Scientist: The target is an OsmC family protein from Chloroflexota: MSELDGGQVHLAGEEGVAGYRPTSLLLTALAGCAGMDVMAICRKKRQDIERYEVVVTGEQQRDPPRTFSRIVVEHRFEGGTVEASAVRRAIELSATQYCPVSAHLSQGDVTISHRSRISGAGGDHSAEVVVTGPDGAGLAPPRPRGAPGP

The starting binder is a nanobody: QVQLQESGGGLVQPGGSLRLSCAASGFTFSDYFMYWVRQAPEKGLEWVSTINPEGDKTYYKDSVKGRFTVSRDNAKNTLYLQMNSLKPEDAAQYYCAKRIYEFDLERFVLSSRLYRGQGTQVTVSS

Folding the sequences together gives this model.
């Protein structure tokens, strides 16, 4: 049970029990942090989001402590009118500058891949936007005064 | 409480014109994308037009491009649809709408539905 923000989170100790497994909460935190950043940045960029889904998957090592070796975060936009360039920039800014969960995880041995998938009247677009962690881009330095914000 | 009130519908002949209005209240109108959608009898809701918060980007269903013009007056909290060269297939109940977002924390899905007013009837007959 977590009480950090006044809510309760129920944990599952075995298969088939309602609740979150602890390692899944780590992935959920990353998805939530990145998702909230991307939503806020796309709103500032005047994007019309109809449906936005963040799907996160993680690959764990076989031996204890079974840390994540690879995480994939897929940002899916369906419908509405969103531009691929705006989505890419929002994901990059979150993953490299603003998301504290991404920052913490990217200092470890896990590779985090962020992908975009845009479906709509203008056709489908898919791209790998940014990779962070040991084999990817590092955290960007703080944004200089006067630089374009998110 | 969000309220959208459409008006300006009526009966016109093919080729005629109507101007629909939508009075908005209960939210900061100038912050939202606004939509016109329509529904003919026994059919689903059909998207017609979209306008951005500033009013300088507009989007139209292909079948109404060149005939319909969406606009907004943010000082008056009012959305408009000018409909010219009306065709029998344009006959429908017309609604203005805004997105209402719903967030599924467990699946991490942001989805939306259109909140719409009561609508105004447009009838096109010879």
């Amino acid at each position: 049970m977590s009480e950090l923000d006044g809510g309760q989170v129920h944990l599952a100790g075995e298969e088939g029990v309602a609740g979150y497994r602890p390692t899944s909460l780590l992935l959920t935190a990353l998805a939530g942090c990145a998702g909230m950043d991307v939503m806020a940045i796309c709103r500032k960029k005047r994007q019309d989001i109809e449906r936005y889904e963040v799907v996160v998957t993680g690959e764990q090592q076989r031996d204890p402590p079974r840390t994540f070796s690879r995480i994939v975060v897929e940002h899916r936009f369906e419908g509405g009118t969103v531009e691929a360039s705006a989505v890419r920039r929002a994901i990059e800014l979150s993953a490299t500058q603003y998301c504290p969960v991404s920052a913490h995880l990217s200092q470890g041995d896990v590779t985090i891949s962020h992908r975009s998938r845009i479906s709509g009247a203008g056709g489908d677009h898919s791209a790998e936007v940014v990779v962070t962690g040991p084999d990817g881009a590092g955290l960007a330095p703080p944004r200089p005064r006067g630089a374009p914000g998110p | 409480q969000v309220q959208l009130q459409e008006s300006g519908g009526g009966l016109v002949q093919p080729g005629g014109s109507l101007r629909l209005s939508c009075a908005a209240s209960g939210f900061t109108f100038s912050d939202y994308f606004m939509y016109w959608v329509r529904q003919a009898p026994e059919k689903g809701l059909e998207w017609v037009s979209t306008i951005n918060p500033e009013g300088d980007k507009t989007y139209y269903k292909d079948s109404v491009k060149g005939r319909f013009t969406v606009s907004r007056d943010n000082a008056k909290n009012t959305l408009y649809l000018q409909m010219n060269s009306l065709k029998p297939e344009d006959a429908a109940q017309y609604y203005c709408a805004k997105r209402i977002y719903e967030f599924d924390l467990e699946r991490f899905v942001l989805s939306s539905r259109l909140y719409r007013g009561q609508g105004t009837q447009v009838t096109v007959s010879s």

How does it sit on the target?

Colleague: The structures and the effects on binding are all computational predictions, with nothing measured. Numbering runs sequentially along each chain, without an antibody scheme.

In the binder's CDR3, F108, L110 and S112 form backbone hydrogen bonds with target V54, Y52 and E50, along a strand and its adjoining loop. Binder F33, Y35, E54, R99 and Y101 engage that loop, from target R46 to E50.

Scientist: Binder S112 hydrogen-bonds to the backbone of target E50 through both its backbone and its side chain. How does S112->D change predicted affinity?

Colleague: Predicted affinity falls sharply, and the binder has no reliable placement. Aspartate cannot donate serine's side-chain hydrogen bond, and its charge probably repels target E50.

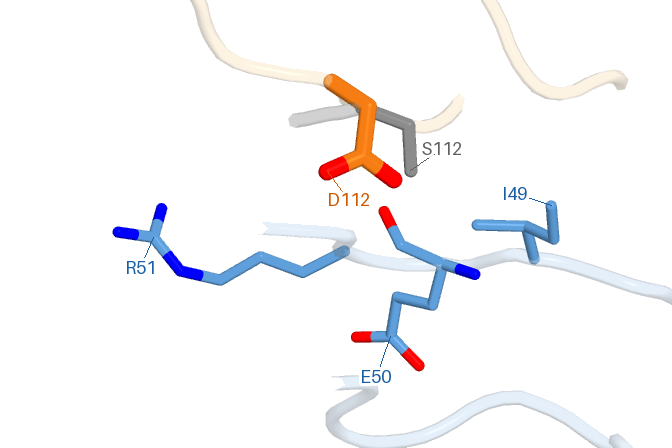
S112->D laid onto the earlier pose, with the old side chain gray, the new one orange, and target I49, E50 and R51 blue. Throughout, dashed lines are the polar contacts of just the one model drawn; a bond that most other predictions lack is treated as absent in the text.

Scientist: S112->N puts an uncharged residue at that same contact with target E50. Does it lose or gain affinity against the running best?

Colleague: It is predicted to lose heavily, again with no dependable pose. Charge therefore seems only part of the problem, and this spot may need serine's small size and hydroxyl geometry.

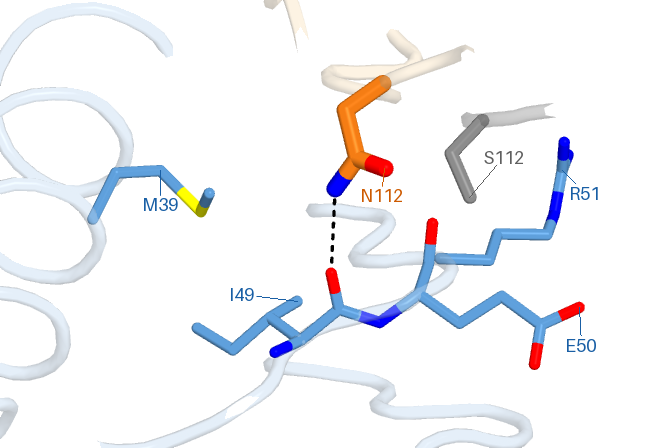
S112->N beside target M39, I49, E50 and R51.

Scientist: Binder E106 only grazes target Y20. Is E106->I a gain, a loss or neutral for binding?

Colleague: Neutral in the prediction, so E106 stays. Isoleucine also just brushes target Y20, probably too lightly for its chemistry to matter.

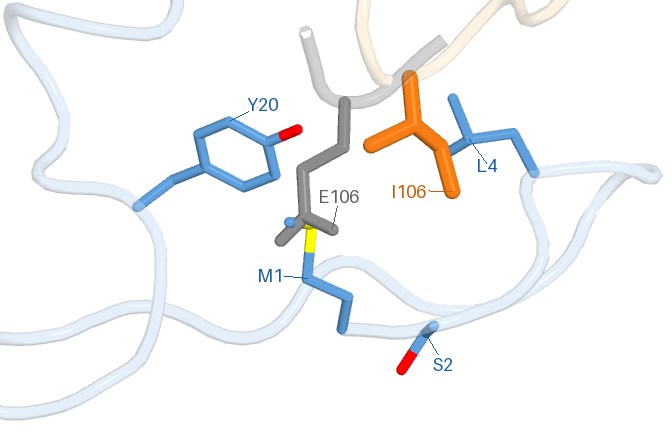
E106->I with target M1, S2, L4 and Y20.

Scientist: Binder F33, in CDR1, rests against target R46, Q47 and D48. If I order F33->L, should I expect better or worse binding?

Colleague: Expect much worse. No convincing complex emerges. Leucine is still hydrophobic, so the flat ring may be what suits this loop.

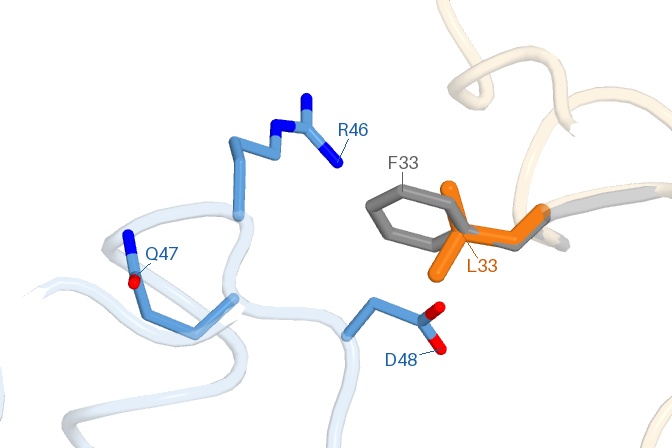
F33->L laid onto the earlier pose, with target R46, Q47 and D48.

Scientist: Binder L110 touches target M39 and pairs with the backbone of target Y52. Describe the change in predicted affinity from L110->W.

Colleague: Predicted affinity rises, making this the running best. W110 keeps the backbone bond and spreads across target G35, M36, M39 and Y52. Binder Y101 also reaches target M39, while binder F33 loses touch with target R46 and Q47, and binder R107 moves away from target R51. The broad indole probably fills the space between helix and strand better, with target G35 leaving room because it has no side chain.

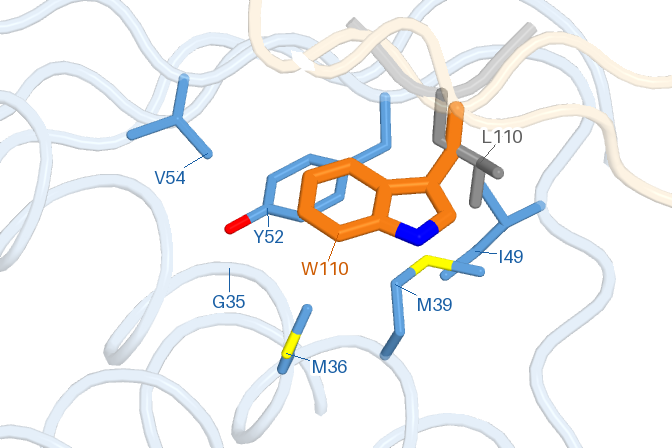
L110->W among target G35, M36, M39, I49, Y52 and V54.

Scientist: With W110 in place, binder F33 rests on target D48. Does F33->K lose or gain affinity?

Colleague: It loses a great deal of predicted affinity, and the binder cannot be placed with confidence. Lysine could in principle pair with target D48, but target R46 is close too. As with leucine, losing the ring is the likely cost.

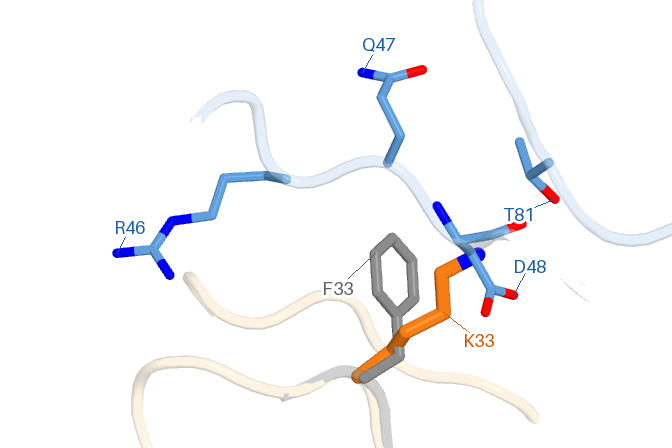
F33->K laid onto the earlier pose, with target R46, Q47, D48 and T81.

Scientist: Binder F108 now lies against target T28, A31 and G32, with a backbone bond to target V54. Label F108->N as gain, loss or neutral.

Colleague: A predicted loss. N108 keeps the backbone bond but leans only on target A31. Binder F33 and E54 settle against target R46, and binder R99 loses its salt bridge to target E50. A polar amide probably suits this largely nonpolar patch poorly.

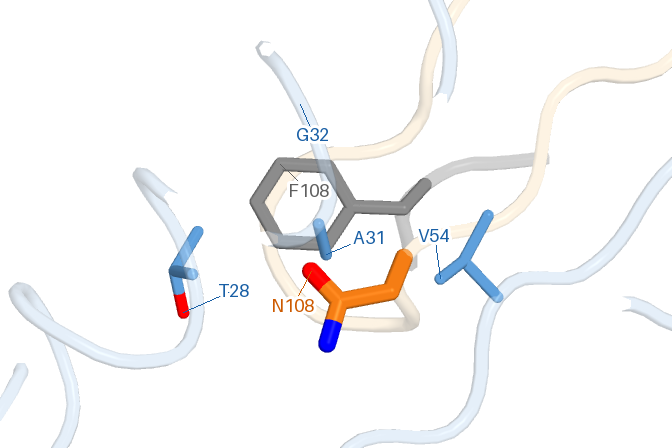
F108->N with target T28, A31, G32 and V54.

Scientist: I'm considering F108->Y, which keeps a ring for that same patch. Does it bind better or worse than the running best?

Colleague: Worse; predicted binding drops. Y108 retains the backbone bond, and both touches and hydrogen-bonds to target T28, but leaves target A31 and G32. Binder E54 also gains contact with target R46. The new hydrogen bond apparently doesn't repay the lost nonpolar fit.

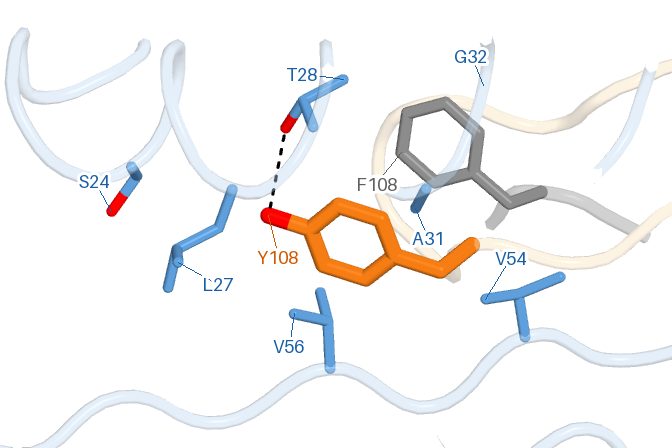
F108->Y with target S24, L27, T28, A31, G32, V54 and V56.

Scientist: What happens to predicted affinity when F108->V removes the ring from target T28, A31 and G32?

Colleague: Predicted affinity rises, and V108 joins W110 in the running best. Valine nestles against target A31 and V54 and keeps the backbone bond, although binder R99 loses its salt bridge to target E50. A compact, nonpolar side chain seems to fit better, and valine's branching favors the extended backbone used in strand pairing.

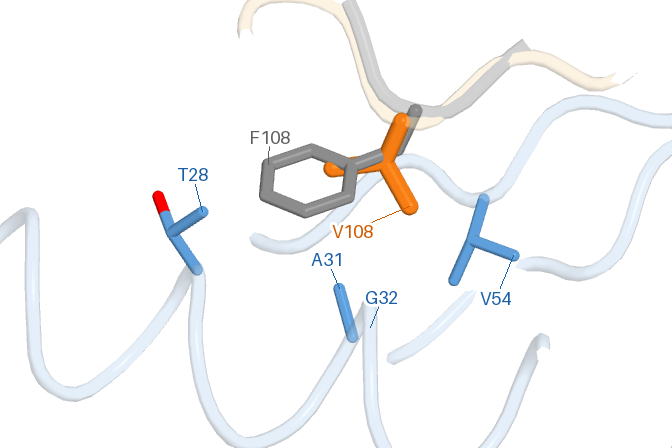
F108->V with target T28, A31, G32 and V54.

Scientist: Binder Y35, in CDR1, hydrogen-bonds to target D48. Tell me whether Y35->V loses or gains affinity.

Colleague: It is predicted to lose affinity. V35 makes no lasting contact with the target. Binder R99 also slips off target I49, while binder F33 regains target Q47. Valine is probably too short to reach the loop.

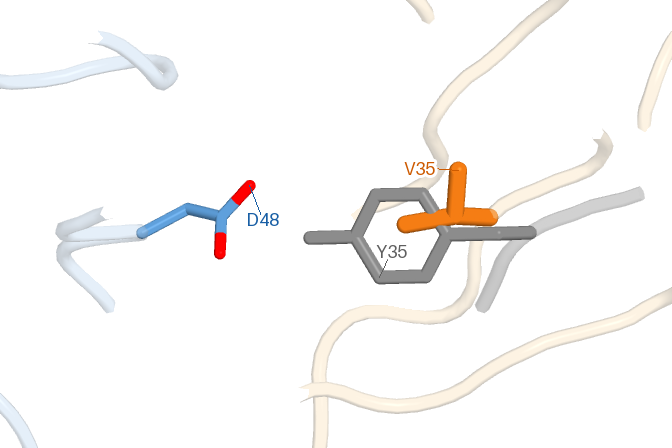
Y35->V with target D48.

Scientist: Binder L105, in CDR3, scarcely reaches target T28. Is L105->E a gain, a loss or neutral?

Colleague: A predicted gain, so E105 is carried forward with V108 and W110. Glutamate makes equally little contact with target T28, so its own contacts don't explain the result. Elsewhere, binder F33 picks up target Q47 and binder Y101 picks up target R43, which may reflect a small change in how the binder sits.

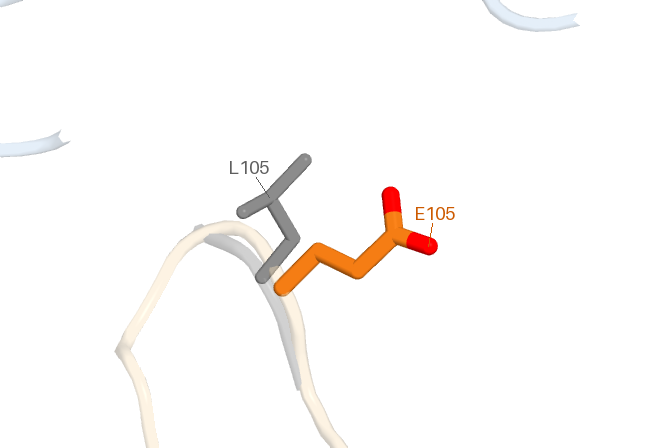
L105->E, with no target residue close enough to be drawn.

Scientist: Binder V108 sits against target A31 and V54, bonded to the latter's backbone. Would V108->E be a better or worse binder to order?

Colleague: Far worse, by prediction. E108 hydrogen-bonds to target Y20 but gives up valine's contacts, including the backbone bond. Binder F103 loses target M36, and binder F33 trades target R46 and Q47 for T81. The charge probably resists burial and pulls this segment off the strand.

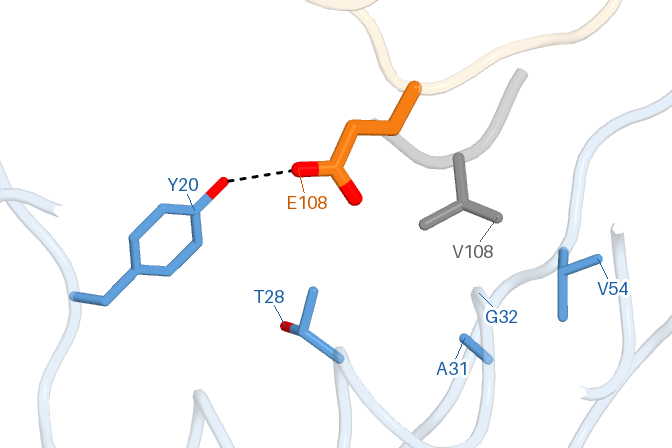
V108->E with target Y20, T28, A31, G32 and V54.

Scientist: V108->K brings the opposite charge to target A31 and V54. Describe the effect.

Colleague: Predicted affinity falls steeply. K108 only skims target Y20, E53 and V54, the backbone bond is gone, and binder F33 and F103 shift as they do with glutamate. This patch appears to reject a long, charged side chain of either sign.

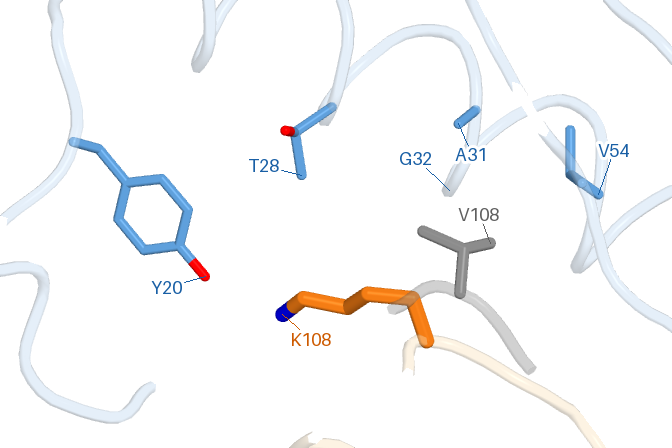
V108->K with target Y20, T28, A31, G32 and V54.

Scientist: Next door, binder V109 lies against target R51 and E53. Does V109->W gain or lose against the running best?

Colleague: It suffers a large predicted loss. W109 touches the same target residues, so the contacts offer no clear explanation. Binder F33 loses target R46 and Q47, binder V108 gains target G32, and binder R107 moves away from target R51. The bulk may nudge the binder out of its preferred position.

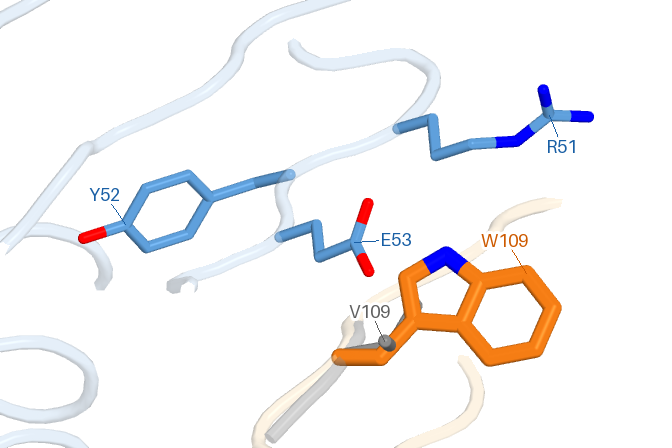
V109->W with target R51, Y52 and E53.

Scientist: In the running best, binder R107 is near target R51, positive beside positive. How would you label R107->N?

Colleague: Neutral for predicted binding, and R107 stays. Asparagine removes the like-charge pairing and makes only glancing contact with target V54. Any repulsion is probably weak, perhaps screened by water.

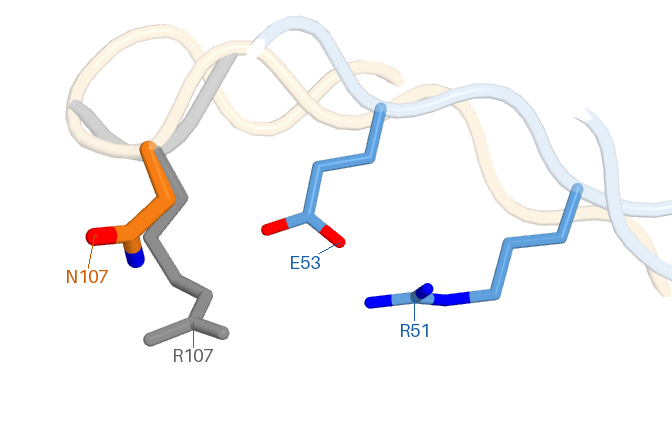
R107->N with target R51 and E53.

Scientist: I'm weighing Y35->W, which replaces the binder tyrosine bonded to target D48. Is binding better or worse?

Colleague: Neither; it is predicted to be about the same, and Y35 remains. W35 rests against target D48 without the hydrogen bond, and binder R99 closes in on that aspartate too. Binder F33 loses target R46 and Q47, and binder K57 loses a salt bridge to target E83. Unlike valine, tryptophan still reaches the loop, so gains and losses may cancel.

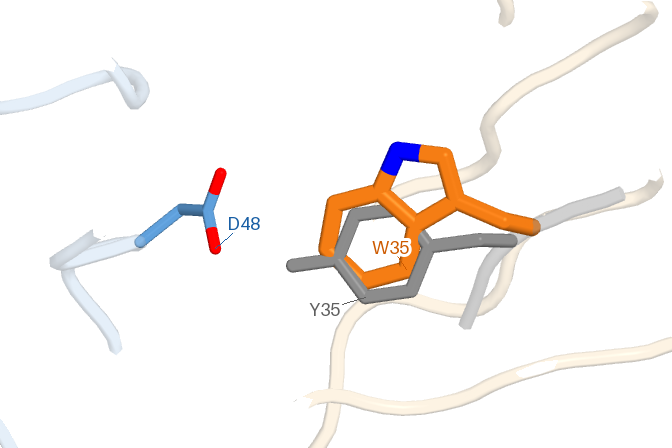
Y35->W with target D48.

Scientist: Back at binder V109, against target R51 and E53, what does V109->D do to predicted affinity?

Colleague: Predicted affinity drops greatly, with no trustworthy pose to inspect. Aspartate might attract target R51, but could repel target E53 and is a poor strand former. Taken with tryptophan, it suggests this position needs something both compact and nonpolar.

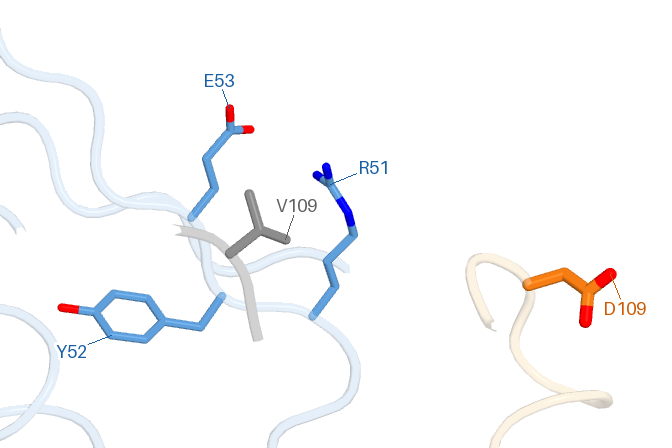
V109->D laid onto the earlier pose, with target R51, Y52 and E53.

Scientist: Binder Y32, in CDR1, just brushes target R43. Does Y32->Q lose or gain affinity?

Colleague: Neither is predicted, so Y32 is kept. Glutamine touches target R43 just as lightly, suggesting a position at the margin of the interface.

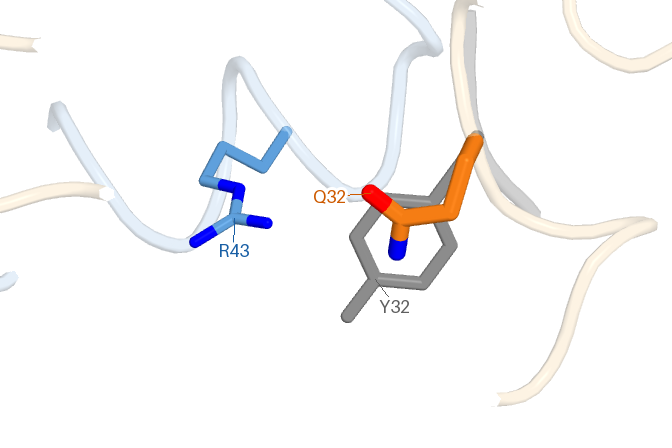
Y32->Q with target R43.

Scientist: Which variant is best overall?

Colleague: L105->E + F108->V + L110->W, predicted to bind far better than the start, with a confidently modelled interface. Its sequence is: QVQLQESGGGLVQPGGSLRLSCAASGFTFSDYFMYWVRQAPEKGLEWVSTINPEGDKTYYKDSVKGRFTVSRDNAKNTLYLQMNSLKPEDAAQYYCAKRIYEFDEERVVWSSRLYRGQGTQVTVSS

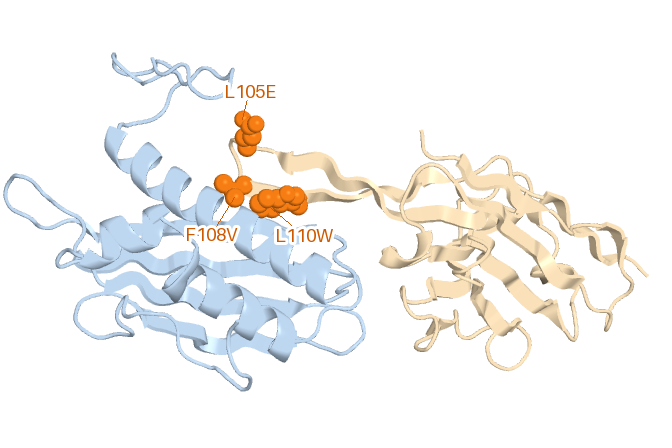
The whole final complex, target pale blue and binder pale orange, with the side chains from L105->E + F108->V + L110->W as orange spheres.

Scientist: What does this target want from a binder?

Colleague: The predictions favor a CDR3 whose positions 108, 110 and 112 pair with the backbone of target V54, Y52 and E50. Along that stretch they prefer compact, nonpolar valines at 108 and 109, a broad tryptophan at 110 against the target helix, and a small serine at 112.

At the target's R46 to E50 loop, they favor the ring of binder F33 and a long aromatic at binder position 35. Binder R99 forms salt bridges with target D48 and E50, binder E54 pairs with target R46, and binder Y101 bonds to the backbone of target I49, though no substitution tests these. Glutamate is preferred to leucine at binder 105 for unclear reasons, while the substitutions at binder 32, 106 and 107 matter little.

In the binder, the predictions argue against polar or charged residues at 108, bulk or negative charge at 109, aspartate or asparagine at 112, a short side chain at 35, and giving up the ring at 33.